Editing a nanobody against a bacterial HicB antitoxin

The starting design is a nanobody that sits across a helix and a neighbouring strand of its target, a bacterial HicB family antitoxin from a type II toxin-antitoxin system. All structures and binding effects described here come from computation, not experiment.

Target sequence, possibly a single domain: MNKVPQLTAVIEREGDSYVSTCQELDIVSQGDTVEGARENLVEAVEGFLEVASQSEIRRRLKKET

Starting nanobody: EVQLVESGGGLVQPGGSLTLSCAASGFTVSNAPSAWYRQAPGKKRELVAGIDTGGVTNYMDSVKGRFTISRDNAKNSVYLQMNSLRAEDTAVYYCATLEPYSSPGTPRLITKRLWGQGTLVTVSS

Backbone model:
């Protein structure tokens, strides 16, 4: 299997919390701190990659275009 | 409220069978990659079986051919059929689901891996 492309994390403040986004896979998470939001996003991406087929991964990667 | 509830665990003899159920509420599992994990005492939690949004399944090597993950959209549930059970299959089994991110035009749902409380499977003579 080919490796998944490098993934981007974008972290933005929303009120008193932070929202973290992996734009390539369309996965969003949140935390009370920047590091918390980043860690939660990493966990969500890891969980997704453990179960997702290559076709599902490709479908999400193409969504942005 | 979003939650997962596992059921179906119990005591079974080696070679026996069990069906685990994971009922989801507050979201639809057909839109969510889902999996069964297990954790034996003193061991790390490990992935047993997974099913993606499109229904493509995967299994850890030691359970291939014995376990089957499935999803019933009408019942909003995920199942694990366990056959030919062995003592090493003894563990607490957890259902996990990753709820998809909702569209920007609605209040955001924060995607995270949701876990049930677990159901104990004991395989013993």
């Amino acid at each position: 299997m080919n490796k998944v492309p490098q993934l981007t994390a974008v972290i933005e403040r929303e009120g008193d919390s932070y929202v973290s986004t992996c734009q390539e896979l369309d996965i969003v998470s949140q935390g009370d701190t920047v590091e918390g939001a980043r860690e939660n996003l990493v966990e969500a991406v890891e969980g997704f990659l453990e179960v997702a087929s290559q076709s599902e991964i490709r479908r999400r990667l193409k969504k942005e275009t | 409220e979003v939650q997962l509830v596992e059921s179906g665990g119990g005591l079974v003899q080696p070679g026996g069978s069990l069906t685990l159920s994971c009922a989801a509420s507050g979201f639809t599992v057909s839109n969510a990659p889902s999996a069964w994990y297990r954790q034996a005492p003193g061991k790390k939690r490990e992935l047993v079986a997974g099913i993606d949004t499109g229904g493509v399944t995967n299994y850890m090597d030691s359970v291939k051919g014995r376990f089957t993950i499935s999803r019933d959209n009408a019942k909003n549930s995920v199942y694990l059929q366990m056959n030919s059970l062995r003592a090493e299959d003894t563990a607490v089994y957890y259902c996990a689901t990753l709820e998809p991110y909702s569209s920007p035009g609605t209040p955001r749902l924060i995607t995270k891996r949701l876990w049930g409380q677990g159901t104990l499977v004991t395989v013993s003579s």

Numbering is sequential along each chain, and residues belong to the nanobody unless called the target's. Pro33 in CDR1 and Leu98 in CDR3 cover a hydrophobic patch around target Phe48, while CDR2 meets target Val51 through Glu56. Further along CDR3, Thr111 pairs its backbone with that of target Val28, and Arg113 forms salt bridges to target Glu43 and Glu50.

What does p.Asn58Asp + p.Leu98Tyr do? Asn58 hydrogen-bonds to the backbone of target Val51, and Leu98 rests on target Ala44 and Phe48.

Result: The mutant ranks worse than the start and has no reliable pose. Aspartate may be unwelcome near an acidic surface, or tyrosine may crowd the helix.

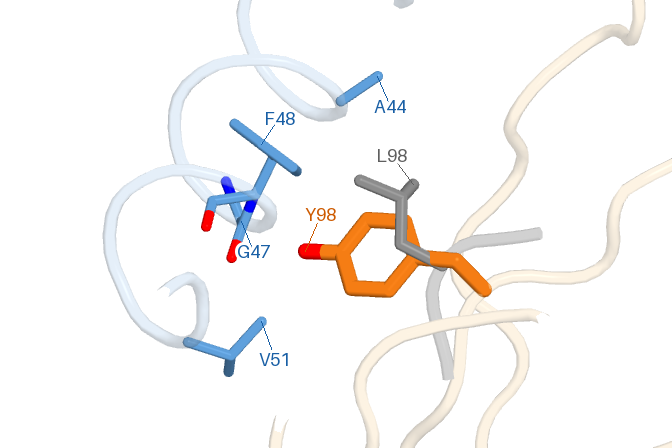
p.Leu98Tyr near target Ala44 and Phe48, with the old side chain gray, the new one orange and target residues blue. In every panel, a dashed line is a polar contact in that particular model; the description keeps to bonds found in a majority of the models.

How does p.Leu98Asp + p.Arg113Glu fare? Leu98 covers target Ala44 and Phe48, while Arg113 pairs with target Glu43 and Glu50.

Result: Predicted binding is reduced, and the mutant cannot be placed with confidence. Burying one carboxylate and setting another beside glutamates could both be costly.

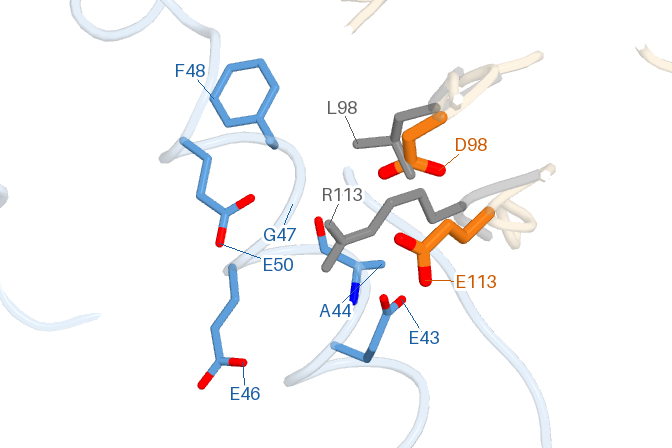
p.Leu98Asp + p.Arg113Glu laid onto the earlier pose, near target Glu43, Phe48 and Glu50.

What follows from p.Val56Ile + p.Pro100Arg? Val56 in CDR2 lies against target Ser53, and Pro100 in CDR3 has no lasting target contact.

Result: The mutant ranks better and becomes the best design so far. Ile56 still meets target Ser53, and Arg100 finds no steady partner. Framework Leu47 now touches target Glu50 and Trp115 hydrogen-bonds to target Glu43, though Pro33 leaves target Phe48. Subtle reseating or added positive charge may help, but neither edit can be credited alone.

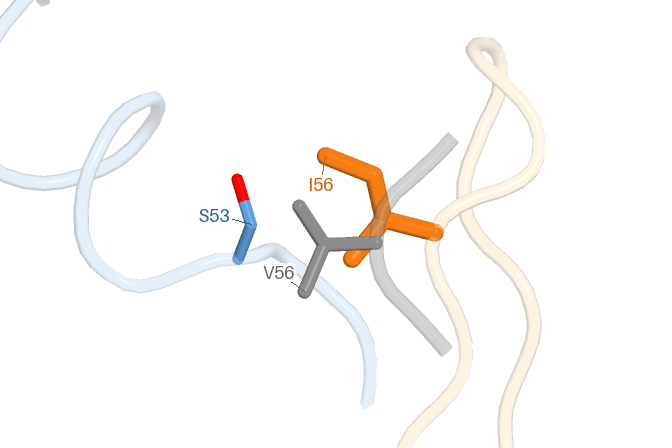
p.Val56Ile beside target Ser53.

What is the effect of p.Ile56Asp + p.Arg108Pro? Ile56 contacts target Ser53, while Arg108 in CDR3 hydrogen-bonds to target Thr21 and leans on target Val28.

Result: The pair is predicted to be harmful. The pose shifts, Asp56 only grazes target Ser53 and Arg59, and Pro108 holds no steady contact. Ile110 also leaves target Ser29 and Gln30. Proline may distort the loop, and aspartate may suit the acidic surroundings poorly.

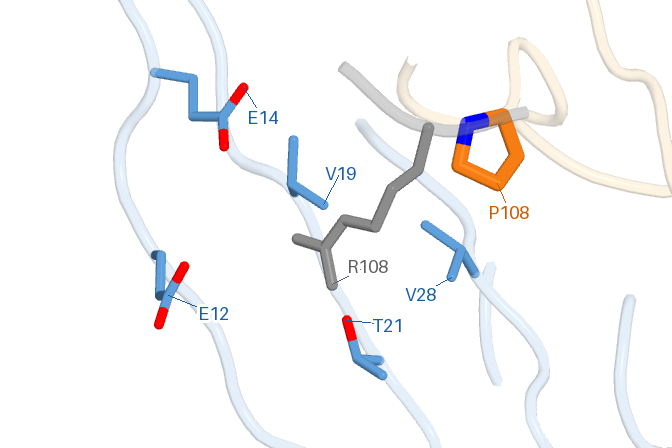
p.Arg108Pro near target Glu14, Thr21 and Val28.

How does p.Pro33Leu + p.Thr106Ile compare? Pro33 touches target Val51, and Thr106 in CDR3 just brushes target Glu14.

Result: Predicted binding is improved, and both edits are carried forward. Leu33 spans target Phe48, Val51 and Ala52, while Ile106 settles against target Val19 and Gln30. Each probably buries more nonpolar surface, although their shares cannot be separated.

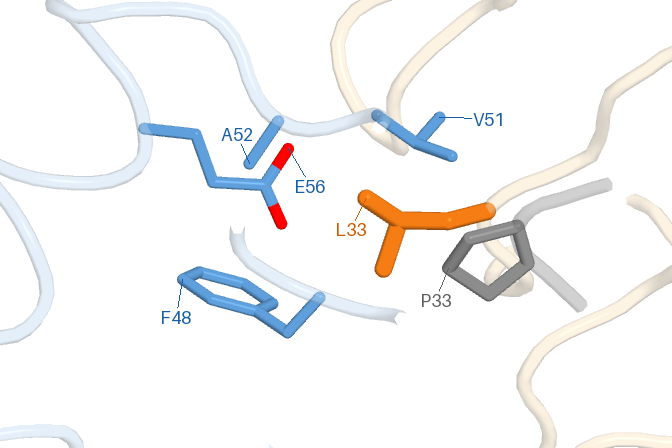
p.Pro33Leu near target Phe48, Val51 and Ala52.

What happens with p.Asp52Leu + p.Leu98Trp? Asp52 in CDR2 hydrogen-bonds to target Ser53 and sits against the like-charged target Glu56. Leu98 contacts target Phe48.

Result: This mutant ranks far worse, with no dependable pose. Leucine removes a charge conflict but cannot make the same hydrogen bonds, and tryptophan may be too large for the space beside the helix.

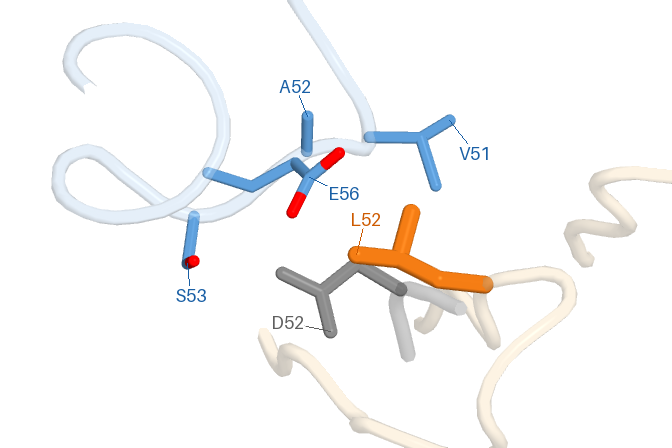
p.Asp52Leu near target Ser53 and Glu56.

Where does p.Ile56Thr + p.Gly105Arg rank? Ile56 lies on target Ser53, and Gly105 in CDR3 skims target Glu14.

Result: Predicted binding is essentially unchanged, and neither edit is kept. Thr56 still meets target Ser53, while Arg105 forms a salt bridge with target Asp32. An exposed ion pair may gain little over contact with water, or threonine may offset it.

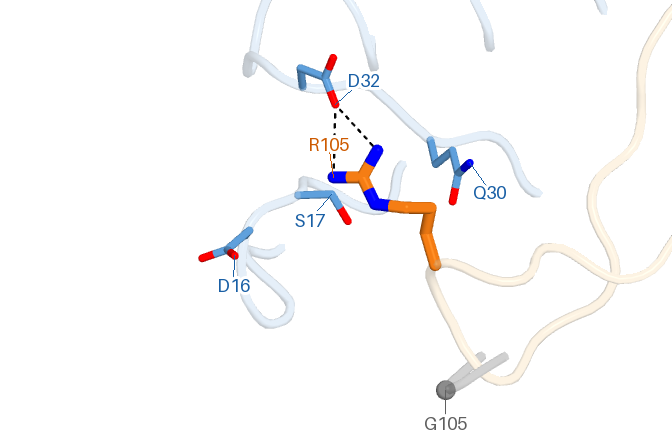
p.Gly105Arg near target Asp16 and Asp32, with the old binder laid onto the new pose.

What about p.Thr53Asp + p.Thr111Lys? Thr53 hydrogen-bonds to target Glu56. Thr111 pairs with the backbone of target Val28 and nestles against target Ile27 and Ala44.

Result: Predicted binding is greatly reduced, and the pose is uncertain. Asp53 would probably repel target Glu56, while Lys111 would bring a charge into a largely nonpolar spot.

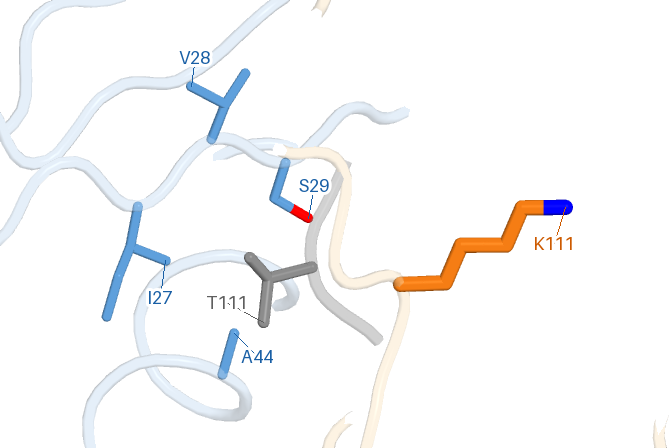
p.Thr111Lys laid onto the earlier pose, near target Ile27, Val28 and Ala44.

What comes of p.Asp52Phe + p.Gly105Met? Asp52 hydrogen-bonds to target Ser53 beside target Glu56, and Gly105 hardly reaches target Glu14.

Result: The mutant ranks far worse and yields no trustworthy pose. Since position 105 accommodates arginine in an earlier mutant, suspicion falls more on swapping the small, polar Asp52 for a bulky ring.

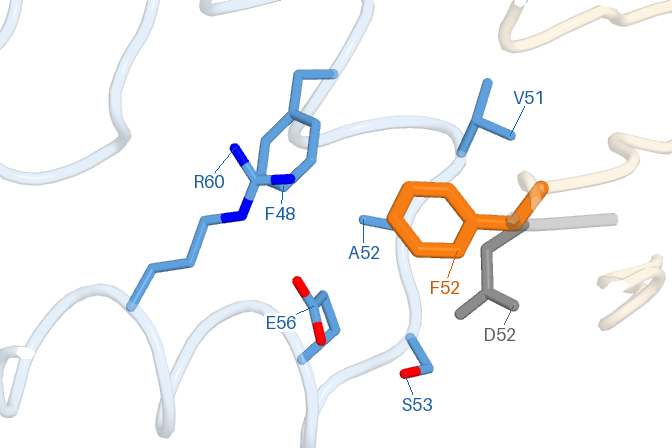
p.Asp52Phe near target Ala52, Ser53 and Glu56.

How does p.Arg108Pro + p.Leu109Gly perform? In the best design so far, Arg108 only brushes target Thr21 and Val28, and Leu109 grazes the same valine.

Result: These edits are predicted to be harmful. Pro108 has no steady contact, and Gly109 remains marginal. Ser103 loses its hydrogen bond to target Gln30, and Ile106 leaves target Val19. Proline restricts a backbone and glycine loosens it, so an altered loop shape is a plausible cause.

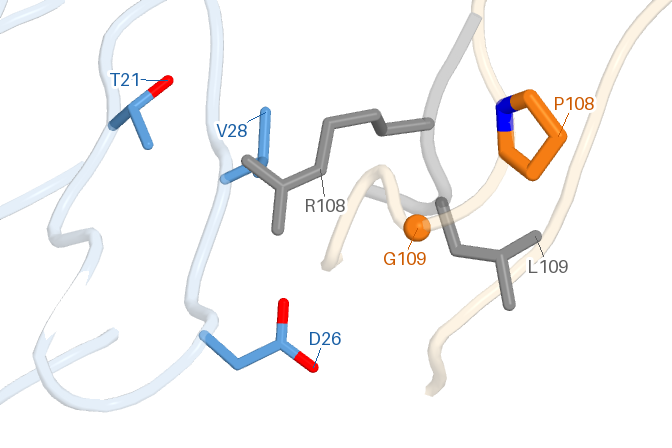
p.Arg108Pro + p.Leu109Gly near target Thr21, Asp26 and Val28.

What does p.Ala32Leu + p.Leu33Tyr do? Ala32 in CDR1 makes no steady target contact, and Leu33 covers target Phe48, Val51 and Ala52.

Result: The mutant ranks far better and becomes the best design so far. Tyr33 covers the same residues, while Leu32 stays off the interface. Tyr101 gains a hydrogen bond to target Gln30, as does the Thr111 backbone to target Ser29. Asp52 loses both its bonding to target Ser53 and its charge conflict with target Glu56. The broad ring may fill the patch better, though Leu32 could help by shaping CDR1.

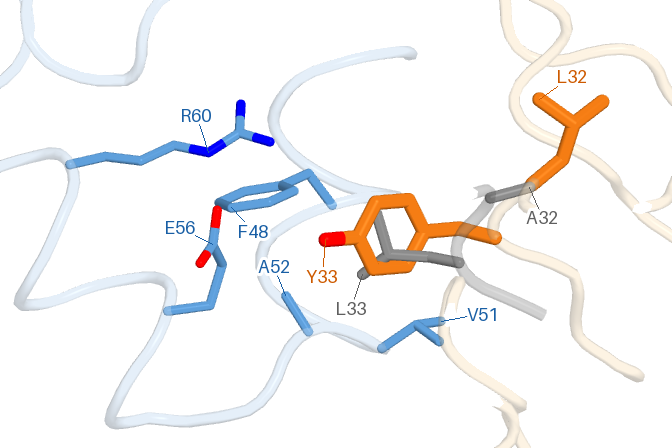
p.Ala32Leu + p.Leu33Tyr with target Phe48, Val51 and Ala52.

What follows from p.Ile110Tyr + p.Lys112Tyr? In CDR3, Ile110 lies across target Ser29 and Gln30, and Lys112 lightly touches target Asn40.

Result: Predicted binding is sharply reduced, with no convincing pose. Both edits flank Thr111, so the rings may disturb its backbone pairing. Losing a positive charge could also matter.

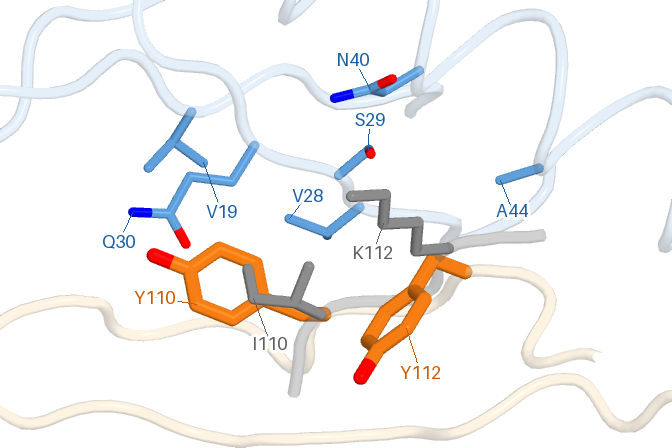
p.Ile110Tyr + p.Lys112Tyr near target Ser29, Gln30 and Asn40.

How does p.Ser34Asp + p.Ile110Glu fare? Ser34 in CDR1 skims target Val51, while Ile110 rests on target Ser29 and Gln30.

Result: The pair is predicted to be very harmful. Both new residues keep the old neighbours, but Tyr101 and Ser103 lose their hydrogen bonds to target Gln30. Added negative charge probably suits this acidic target badly, and glutamate is a poor substitute for a nonpolar cover on the strand.

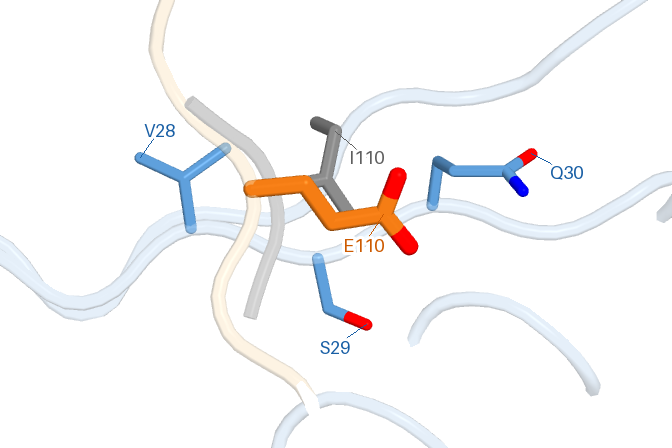
p.Ile110Glu near target Val28, Ser29 and Gln30.

What is the effect of p.Thr111Tyr + p.Arg113Gln? Thr111 bonds through its backbone to target Val28 and Ser29 and touches target Ala44. Arg113 now forms salt bridges with target Glu43, Glu46 and Glu50.

Result: Together the edits are predicted to be harmless, but they are not adopted. Tyr111 preserves the backbone bonds, contacts target Ile27 and hydrogen-bonds to target Arg60. Gln113 lies against target Glu43 without salt bridges. A gain at one position may balance a loss at the other.

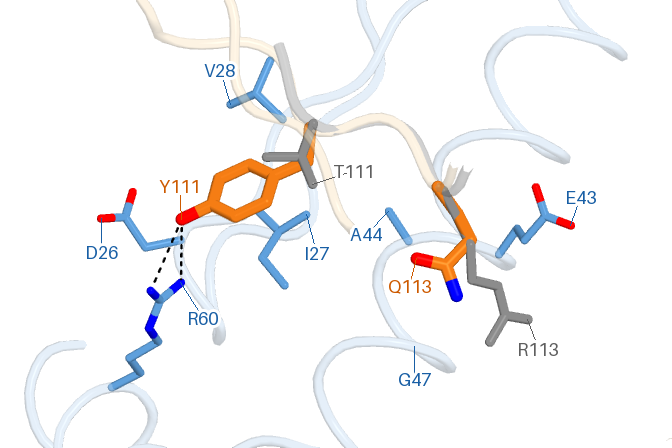
p.Thr111Tyr + p.Arg113Gln near target Ile27, Glu43 and Arg60.

Where does p.Asn58Arg + p.Arg113Asn rank? Asn58 now hydrogen-bonds to the backbone of target Glu50, and Arg113 engages the target helix's glutamates.

Result: It ranks far worse. Arg58 bonds to the backbones of target Glu50 and Ala52 and touches target Val51, but Asn113 merely rests on target Glu43. The lost salt bridges likely outweigh anything Arg58 adds.

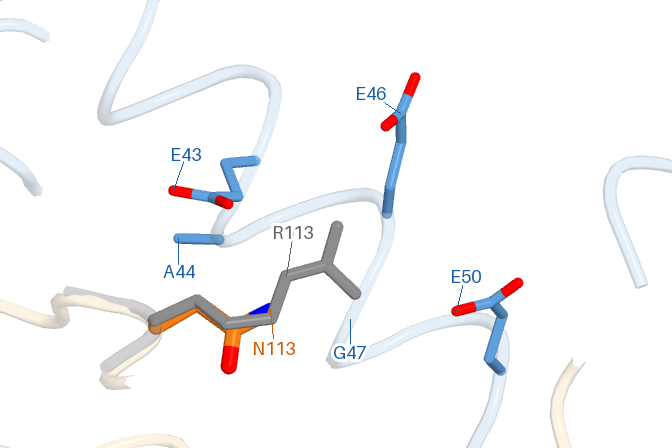
p.Arg113Asn near target Glu43, Glu46 and Glu50.

What happens with p.Gly105Lys + p.Arg108Trp? Gly105 grazes target Glu14, while Arg108 now forms a salt bridge with target Asp26 and leans on target Val28.

Result: Predicted binding is greatly reduced. Lys105 stays peripheral, and Trp108 spreads over target Glu14, Val19 and Val28. The salt bridge disappears, as does the hydrogen bond from Ser103 to target Gln30. Wider contact apparently does not repay these polar losses.

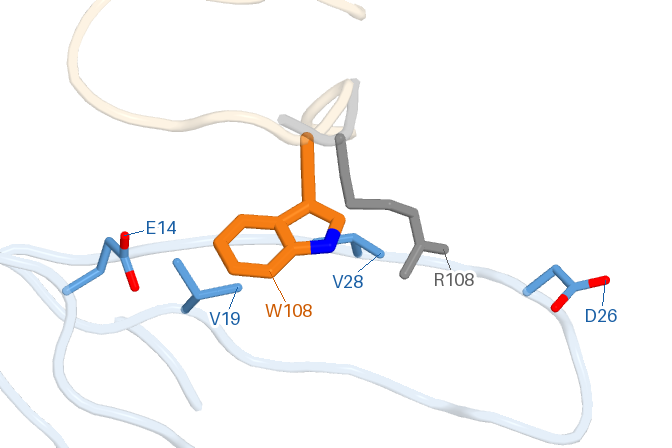
p.Arg108Trp near target Glu14, Val19, Asp26 and Val28.

What about p.Tyr33Leu + p.Arg113Asn? Tyr33 covers target Phe48, Val51 and Ala52, and Arg113 pairs with target Glu43, Glu46 and Glu50.

Result: The mutant ranks far worse. Leu33 covers the same patch, and Asn113 still meets target Glu43 but cannot form salt bridges. The hydrogen bonds that arrived with Leu32 and Tyr33 vanish although Leu32 remains. This hints that tyrosine helps seat the nanobody, but either edit could explain the drop.

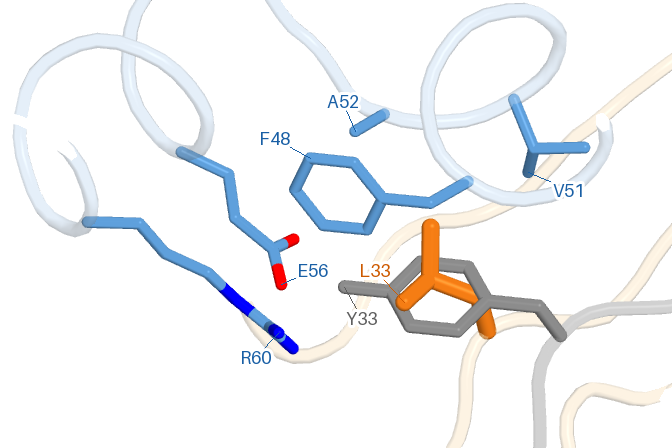
p.Tyr33Leu near target Phe48, Val51 and Ala52.

How does p.Gly105Pro + p.Leu109Pro compare? Gly105 has only a glancing contact with target Glu14, as does Leu109 with target Val28.

Result: Predicted binding is about unchanged, and the edits are not kept. The prolines make the same faint contacts, suggesting that the loop accepts a stiffer backbone at these positions.

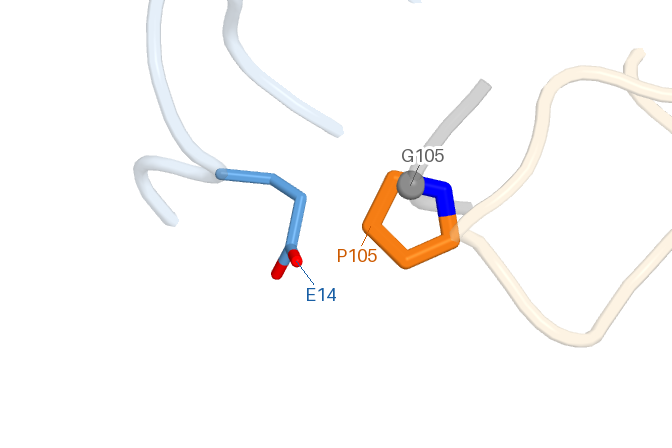
p.Gly105Pro beside target Glu14.

The overall best design carries p.Ala32Leu + p.Pro33Tyr + p.Val56Ile + p.Pro100Arg + p.Thr106Ile. It ranks far better than the start, and its interface is predicted with confidence.

Final sequence: EVQLVESGGGLVQPGGSLTLSCAASGFTVSNLYSAWYRQAPGKKRELVAGIDTGGITNYMDSVKGRFTISRDNAKNSVYLQMNSLRAEDTAVYYCATLERYSSPGIPRLITKRLWGQGTLVTVSS

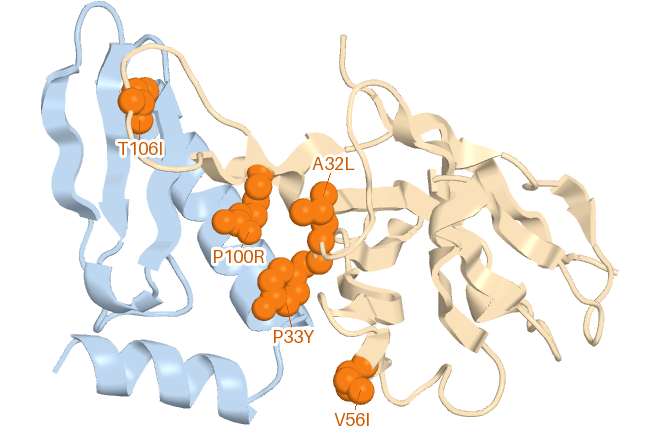
The final complex, with the target pale blue, the binder pale orange and side chains that differ from the start as orange spheres.

Because every mutant pairs two edits, lessons about single positions are inferences. On the target helix, the predictions favor aromatic Tyr33 and moderately sized, nonpolar Leu98 over the patch around target Phe48. They favor long, positive Arg113 among target Glu43, Glu46 and Glu50, supported by framework Tyr37, Leu47 and Trp115. Replacing that arginine is tolerated only as glutamine alongside Tyr111.

Along the target strands, the predictions favor backbone pairing at position 111, nonpolar Ile106 and Ile110, Arg108 near target Asp26, and hydrogen bonds from Tyr101 and Ser103 to target Gln30. Positions 105 and 109 appear more permissive. The predictions argue against new acidic residues at the interface, large rings at 98 or 110, hydrophobic replacements for Asp52, and proline or tryptophan at 108.